Tuning an antibody against a PIN domain protein

The target is a PIN domain-containing protein from Cyanophyceae, the cyanobacteria. Its binding site is mostly helical, with hydrophobic side chains lying between acidic and basic ones. None of these antibodies has been made or assayed, so every structure and binding effect is a prediction.

Target sequence: MMFAQDSPLVILDTSVFLSALLSKNPNSAPCQIIRYWREGRFKLVISPQLLEELVEKLLLKNIDRNDIKDILTAIFYTAIKIQGIYQATLLDQVDPNDNMFLAAAYEIGADYLVSLDKKHILPLKHYHHTQILSPNLFLQVLQNS

Starting antibody Fv: VH: QVQLQESGPGLVKPSETLSLTCTVSGFSLKDSQAHWVRQAPGKGLEWLGVIYGENDPIYNTPFTSRLTISVDTSKNQFSLKLSSVTAADTAVYYCARGSVFAPDHWGQGTLVTVSS VL: EIVLTQSPDFQSVTPKEKVTITCRASQSVEFGLHWYQQKPDQSPKLLIKHNTELVSGIPSRFSGSGSGTDFTLTINSLEAEDAATYYCQQRTLDSYTFGQGTKLEIK

Structure prediction before any mutation:
């Protein structure tokens, strides 16, 4: 799938993928975001740490193997892959594992980080250049562009 | 702080079932990928299978008919049973915890000899 | 199934020399190529993950390189304690496979 020239760079929290794959509602915000990604409306950014987190969670949730393969294929062919060399520390005292999303966002200069985490990630509002949005708010961004 | 320890009989007779237990600490089997790997004397590493939390195990293809891996999360233990053993099953057996891509913490291994 | 073939099977080496070990995959690996060190009578120890990422606590003389189907482990100034067998490893969603191993001995 070809990207538009000015498509935003976006980090998706692992929970967005899980919510889309587990939802029985194809019109949920996570489901619509995954469709927009597949249609080329934004560029997904992935790091080795984000890929590891995603695959681990999909396997632990017993997601259908063919669905996992489909997602990984789309990532391998379309995602912007970064080296994952930046280390973020902002969440060290509350949720150090989630620093990987902030780290990837800073390393590439992502426009958005989309998350369902109301406790630690969403309250940050932004991280350097990157705006941090709920799926519903990010959908509004895509639909108004 | 992550530790894995294999236990079980060191000698098994041909045609019988090899049975091993791995006791873990420093992590939860509920949220982890747990592996069995073996190494015949003087040979390389051979992956046997993995169990992902309490999901159904995944076995290496040659072993699908003889191998059972199970987990008891309340005891922090997972186990291996390999039926109908022959001398070819003589090996050091390792349990390991993996990240998604690579087993990164290994037990010390236990030698199991198949001999009459 | 992805087959990993290492070269050489065995190499006798001198301290301070640069040593390279290669691993060739029968097809492109999905989740990168990983390297282990196994000393006699010890369990394997992870050195490198994802082609090039040095594991915390591993000496910087170890490095990994390569992509696709051809990968290399390099030891840039061999120490005596580096005498061991080295394995490459890859994963698919359903299985893990190891190379046959490369044994390094000190001359």
């Amino acid at each position: 799938m070809m990207f538009a020239q000015d498509s935003p760079l976006v980090i998706l929290d692992t929970s967005v993928f899980l919510s889309a794959l587990l939802s029985k509602n194809p019109n949920s915000a996570p489901c619509q975001i995954i469709r927009y990604w597949r249609e080329g409306r934004f560029k997904l950014v992935i790091s080795p740490q984000l890929l590891e987190e995603l695959v681990e969670k999909l396997l632990l949730k017993n997601i259908d193997r063919n669905d996992i393969k489909d997602i990984l294929t789309a990532i391998f062919y379309t995602a912007i892959k970064i080296q994952g060399i930046y280390q973020a520390t902002l969440l060290d005292q509350v949720d150090p594992n989630d620093n990987m999303f902030l780290a990837a966002a800073y390393e590439i200069g992502a426009d958005y980080l989309v998350s369902l985490d109301k406790k630690h990630i969403l309250p940050l509002k932004h991280y350097h250049h990157t705006q941090i949005l709920s799926p519903n708010l990010f959908l509004q961004v895509l639909q108004n562009s | 702080q992550v530790q894995l320890q294999e236990s079980g009989p060191g000698l098994v007779k041909p045609s019988e079932t090899l049975s091993l237990t791995c006791t873990v600490s420093g992590f939860s089997l509920k949220d982890s990928q747990a592996h069995w790997v073996r190494q015949a004397p003087g040979k390389g590493l051979e992956w046997l299978g993995v169990i992902y939390g309490e999901n159904d195990p995944i076995y290496n293809t040659p072993f699908t008919s003889r191998l059972t891996i199970s987990v008891d999360t309340s005891k922090n233990q997972f186990s291996l049973k390999l039926s109908s053993v022959t001398a070819a099953d003589t090996a050091v057996y390792y349990c390991a915890r993996g990240s998604v891509f690579a087993p990164d913490h290994w037990g010390q291994g236990t030698l199991v000899t198949v001999s009459s | 199934e992805i087959v990993l073939t290492q070269s050489p099977d065995f190499q006798s080496v001198t301290p301070k020399e640069k040593v390279t070990i290669t691993c060739r995959a029968s097809q492109s690996v999905e989740f990168g190529l990983h390297w282990y060190q196994q000393k006699p009578d010890q369990s394997p120890k992870l050195l490198i993950k994802h082609n090039t990422e040095l594991v915390s606590g591993i000496p910087s003389r170890f490095s990994g390189s390569g992509s696709g189907t051809d990968f290399t482990l390099t030891i840039n100034s061999l120490e005596a304690e580096d005498a061991a067998t080295y394995y490459c490893q890859q994963r698919t969603l359903d299985s893990y496979t190891f190379g046959q191993g490369t044994k390094l001995e000190i001359k």

Numbering runs sequentially along each chain. Each round mutates the running best, initially the starting antibody.

1. What does heavy-chain I58Y + light-chain F31V + light-chain R91L do? F31, in CDR-L1, rests against target V55, L72 and F76, while I58 grazes target R65 and R91 grazes target L59. Result: The trio is predicted to weaken binding greatly, and no reliable bound structure emerges. Valine may be too small to cover the hydrophobic patch, though either companion mutation could contribute.

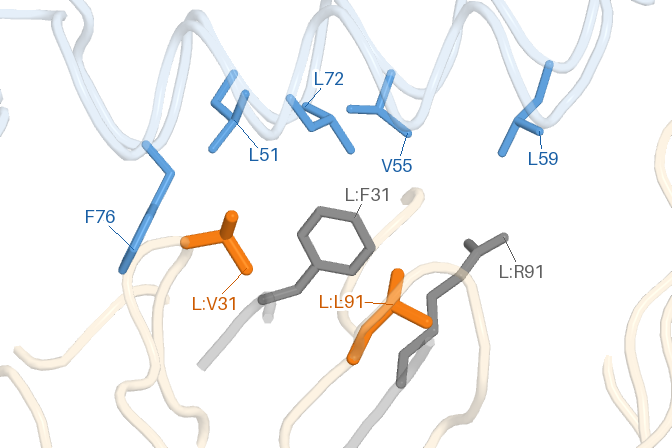
Light-chain F31V + R91L near target L51, V55, L59, L72 and F76, with old side chains gray, new ones orange and target residues blue. Throughout, dashed lines are the polar contacts of just the one model drawn; only those that persist from model to model count as bonds in the text.

2. How does heavy-chain D31G + light-chain E30V + light-chain H50K fare? D31 brushes target E56, E30 lies against target F76, and H50, in CDR-L2, meets target P48. Result: Predicted binding is far weaker, and the new contacts are uncertain. A flexible lysine may replace histidine's ring poorly against proline.

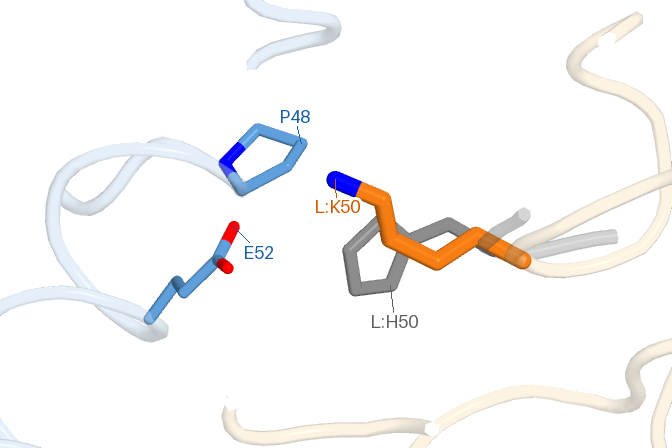
Light-chain H50K beside target P48 and E52.

3. What about heavy-chain N55W + light-chain F31Y + light-chain L93D? N55 hydrogen-bonds to the target's L59 backbone, and F31 covers the hydrophobic patch. L93, in CDR-L3, nestles against target I68, K69 and L72, its backbone bonding to target R65. Result: Binding is predicted to weaken sharply, with no dependable placement. Burying aspartate's charge where leucine sat is one plausible cost.

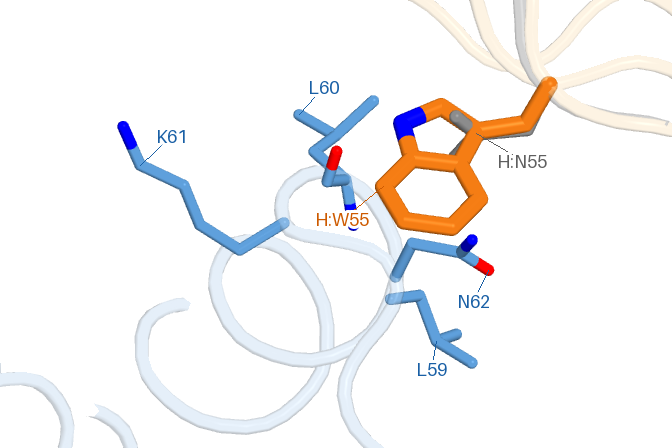
Heavy-chain N55W, overlaid on the earlier pose, near target L59, L60, K61 and N62.

4. What follows from heavy-chain N55S + light-chain T92D? N55 supplies that CDR-H2 bond to target L59, while T92 has no lasting target contact. Result: The pair is predicted to weaken binding substantially, leaving the geometry unresolved. Serine may fall short of the backbone, or the added charge may disturb CDR-L3.

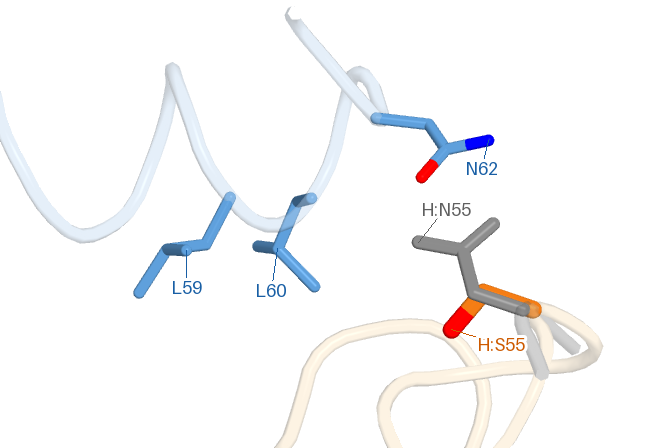
Heavy-chain N55S, overlaid on the earlier pose, near target L59, L60 and N62.

5. How about heavy-chain S32R + heavy-chain V100I + light-chain K49L? V100, in CDR-H3, sits against target V55 and E56. Neither S32 nor the framework residue K49 steadily touches the target. Result: Much weaker binding is predicted. Extra bulk might crowd the target helix, but there is no trustworthy structure to check.

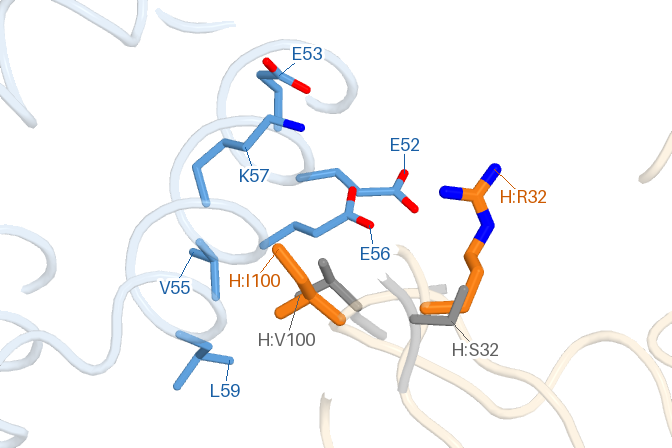
Heavy-chain V100I + S32R, overlaid on the earlier pose, near target E52, E53, V55, E56, K57 and L59.

6. What happens with heavy-chain Q33R + light-chain E30K? Q33 skims target E56, and E30 leans on target F76. Result: This is predicted to weaken binding severely, and no clear contacts explain why. A nearby target acid seems insufficient reason to add positive charge.

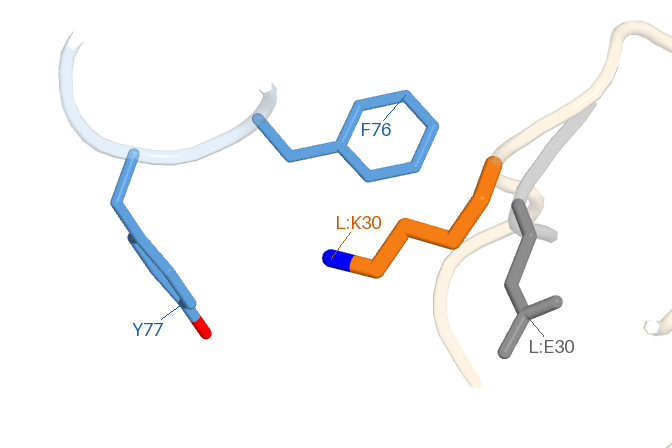
Light-chain E30K beside target F76 and Y77.

7. Where does heavy-chain S32T + heavy-chain N55Q + light-chain E30R lead? S32 has no steady partner, N55 bonds to target L59, and E30 meets target F76. Result: Predicted binding weakens greatly, with the placement uncertain. This round and the previous one both reverse the charge of light-chain E30, a possible liability that neither isolates.

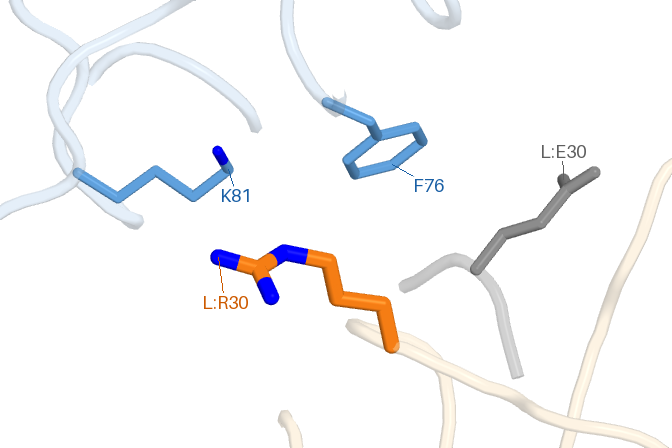
Light-chain E30R, overlaid on the earlier pose, near target F76 and K81.

8. What comes of heavy-chain S32F + light-chain K49H? Neither original residue makes sustained contact with the target. Result: The pair is predicted to weaken binding markedly, and the complex is poorly defined. Direct contacts offer no explanation, though the new rings might reshape nearby loops.

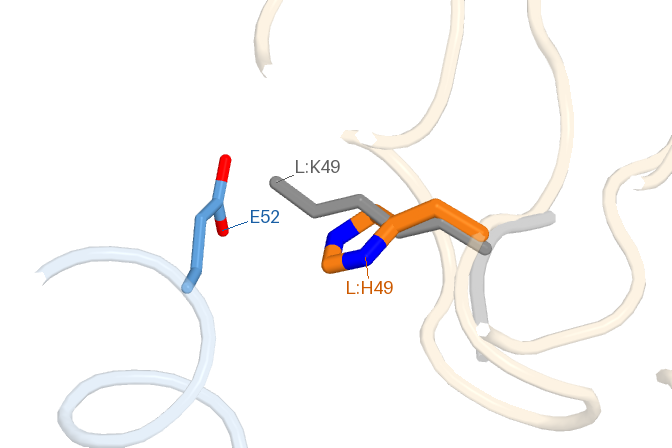
Light-chain K49H, overlaid on the earlier pose, near target E52.

9. How does heavy-chain Y52F + heavy-chain G53Q + light-chain L93D compare? In CDR-H2, Y52 rests on target L59 and G53 grazes target L60. L93 lies against target I68, K69 and L72. Result: Far weaker binding is predicted, without a settled pose. As in round 3, aspartate may suit that greasy surface poorly, and losing glycine could also strain CDR-H2.

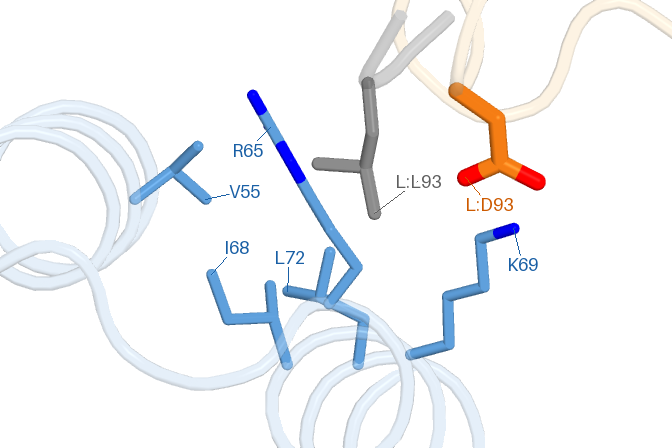
Light-chain L93D, overlaid on the earlier pose, near target V55, R65, I68, K69 and L72.

10. What does heavy-chain Y52N + N55D + F101Y change? Y52 and N55 both engage target L59, while F101, in CDR-H3, presses against target L51 and E52. Result: The set is predicted to weaken binding greatly. Its contacts are uncertain, but losing the ring against target L59 may remove useful hydrophobic cover.

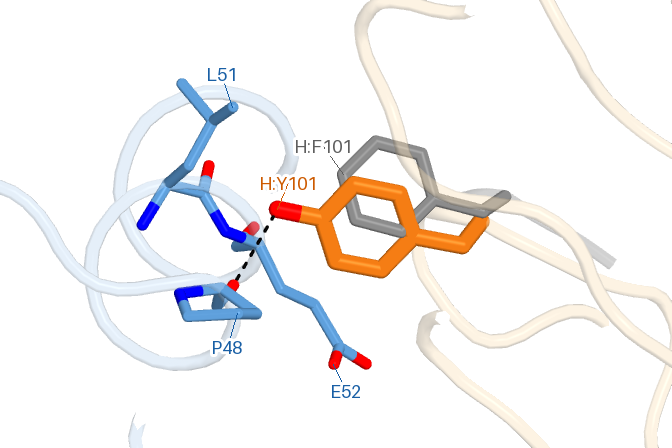
Heavy-chain F101Y beside target P48, L51 and E52.

11. What about heavy-chain N55Y + heavy-chain F101M + light-chain L93I? N55 bonds to target L59, F101 meets target L51 and E52, and L93 contacts the target helix around I68. Result: Binding is predicted to weaken, though less drastically than in earlier rounds. No reliable pose shows why, and the starting antibody remains the running best.

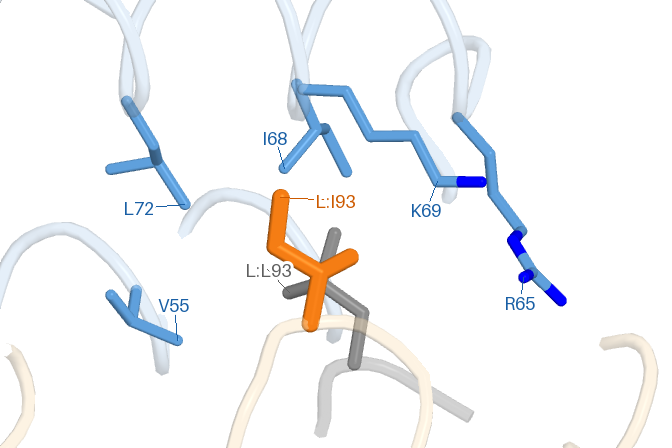
Light-chain L93I beside target V55, R65, I68, K69 and L72.

12. How does heavy-chain F101R + light-chain L93F fare? F101 lies against target L51 and E52. L93 touches target I68, K69 and L72 and bonds through its backbone to target R65. Result: The pair is predicted to strengthen binding greatly and becomes the running best. The antibody shifts, and light-chain F93 lies against all four of leucine's partners, without the backbone bond. Heavy-chain R101 only brushes target E52, E56, N97 and M100. Light-chain E30 gains a salt bridge to target K81, and light-chain F31 and H50 gain contacts with target E52 and Q49, respectively. Heavy-chain S99 loses its bond to target E52, and heavy-chain V100 leaves target V55. The larger ring plausibly fills the hydrophobic surface while arginine complements nearby acids, but their contributions cannot be separated.

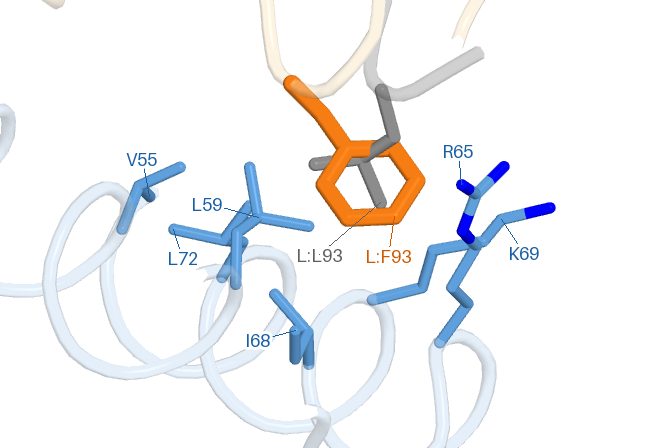
Light-chain L93F beside target V55, L59, R65, I68, K69 and L72.

13. What follows from heavy-chain V100T + heavy-chain R101F + light-chain F31Y? V100 now rests on target E56, R101 skims target E52 and E56, and F31 contacts target L51, E52, V55, L72 and F76. Result: Predicted binding weakens sharply. Heavy-chain T100 bonds to the backbone of target E52 and E56, and heavy-chain F101 meets target L51, E52 and V55. However, light-chain Y31 keeps only target L51 and F76, heavy-chain Y52 leaves target E56 and L60, and the bridge to target K81 disappears. The new hydrogen bonds apparently cannot offset these losses and the removal of arginine's charge.

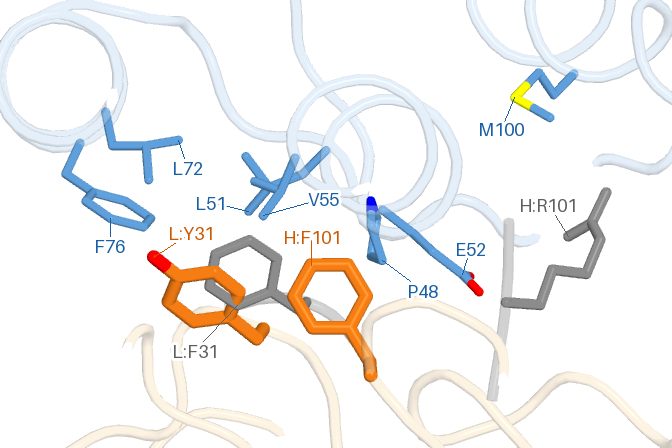
Light-chain F31Y + heavy-chain R101F near target P48, L51, E52, V55, L72, F76 and M100.

14. Where does heavy-chain S32R + Y52W + R101Y lead? S32 grazes target L60, Y52 lies across target E56, L59 and L60, and R101 lightly touches the target's acidic patch. Result: The trio is predicted to weaken binding severely, with no dependable structure. Tryptophan may crowd the helix, while tyrosine gives up a potentially useful positive charge.

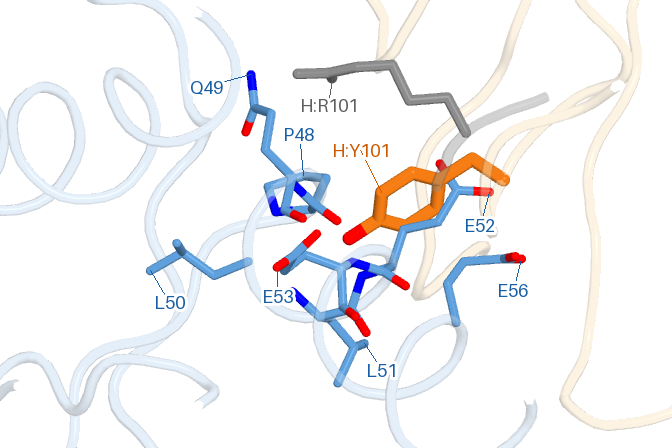
Heavy-chain R101Y, overlaid on the earlier pose, near target P48, Q49, L51, E52, E53 and E56.

15. What happens with heavy-chain N55S + heavy-chain D56N + light-chain N51L? N55 bonds to the backbone of target L59 and L60 and rests on target N62. D56 brushes target R65, and N51 brushes target P48 and Q83. Result: This set is predicted to strengthen binding and is carried forward. Heavy-chain N56 takes over the bond to target L59, while heavy-chain S55 and light-chain L51 just skim target N62 and Q83, respectively. The backbone of heavy-chain P57 gains a bond to target R65, and heavy-chain V100 reaches target E52 and E53, though light-chain H50 loses a bond to target E52. The asparagine handover may explain why N55S fares differently than in round 4, although the pose and accompanying mutations also differ.

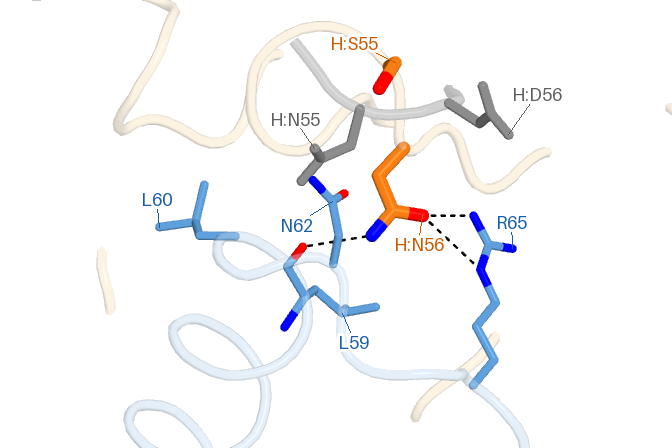
Heavy-chain N55S + D56N beside target L59, L60, N62 and R65.

16. What does heavy-chain P57T + D104H do? P57 bonds through its backbone to target R65, and D104 has no regular target partner. Result: Predicted binding is essentially unchanged, so the running best stays. Threonine keeps the bond, probably because it needs only the backbone. Heavy-chain R101 gains a salt bridge to target E53 and a backbone bond to target N97, but nears the positive target K57. Light-chain D94 loses its bridge to target K69, so gains and losses may cancel.

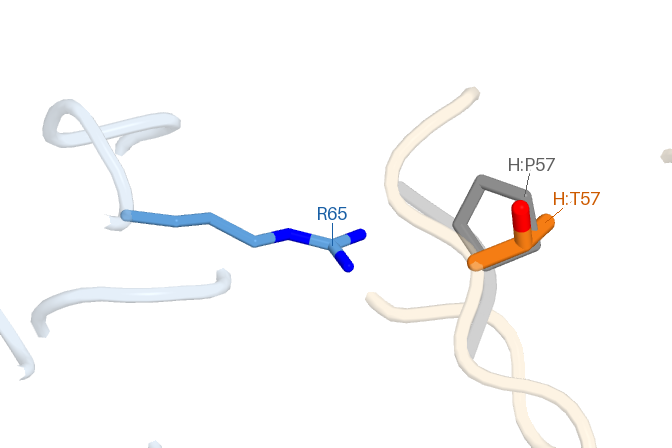
Heavy-chain P57T beside target R65.

17. How about heavy-chain G98E + light-chain Y96F? G98, in CDR-H3, has no steady target contact, and Y96, in CDR-L3, grazes target E52. Result: The pair is predicted to weaken binding greatly, leaving the pose uncertain. Glutamate could repel target E52 or distort a loop that needs glycine's flexibility.

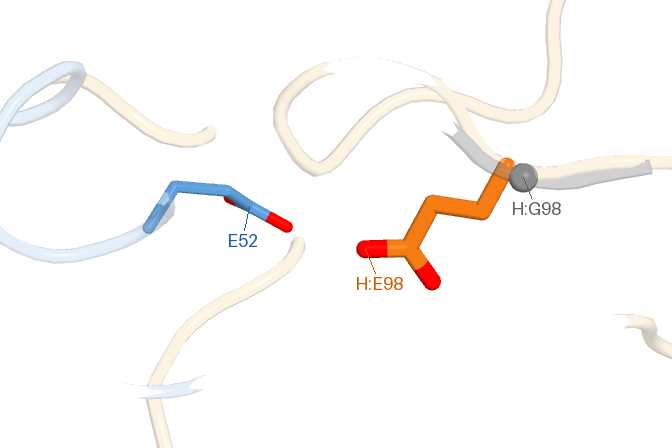
Heavy-chain G98E, overlaid on the earlier pose, near target E52.

The overall best comes from round 15 and carries heavy-chain N55S + D56N + F101R and light-chain N51L + L93F. Its interface is confidently modelled, and its predicted binding is far stronger than the starting antibody's.

Final sequence: VH: QVQLQESGPGLVKPSETLSLTCTVSGFSLKDSQAHWVRQAPGKGLEWLGVIYGESNPIYNTPFTSRLTISVDTSKNQFSLKLSSVTAADTAVYYCARGSVRAPDHWGQGTLVTVSS VL: EIVLTQSPDFQSVTPKEKVTITCRASQSVEFGLHWYQQKPDQSPKLLIKHLTELVSGIPSRFSGSGSGTDFTLTINSLEAEDAATYYCQQRTFDSYTFGQGTKLEIK

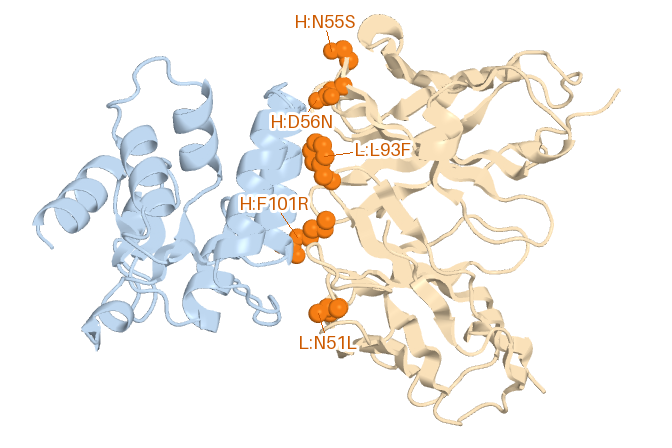
The final complex, with the target pale blue, the antibody pale orange and side chains that differ from the start as orange spheres.

The predictions favor two light-chain phenylalanines on this target's hydrophobic surface: F31 around target L51 and V55, and F93 among target V55, L59, I68 and L72. Heavy-chain Y52 adds a ring against target E56 and L59, light-chain H50 covers target P48 and Q49, and the compact heavy-chain V100 fits against target E52 and E53.

Around that core, they favor matched polar partners. Heavy-chain Q33 bonds to target E56, heavy-chain N56 to the target's L59 backbone, and the backbone of heavy-chain P57 to target R65. Light-chain R91 and D94 form salt bridges with target E52 and K69, respectively, and arginine at heavy-chain position 101 seems to suit the acidic patch.

The predictions disfavor combinations that put aspartate at light-chain position 93, shrink or add a hydroxyl to light-chain F31, make light-chain E30 positive, replace heavy-chain Y52 or enlarge heavy-chain S32. Every round changes several residues, so each of these single-position preferences remains an inference.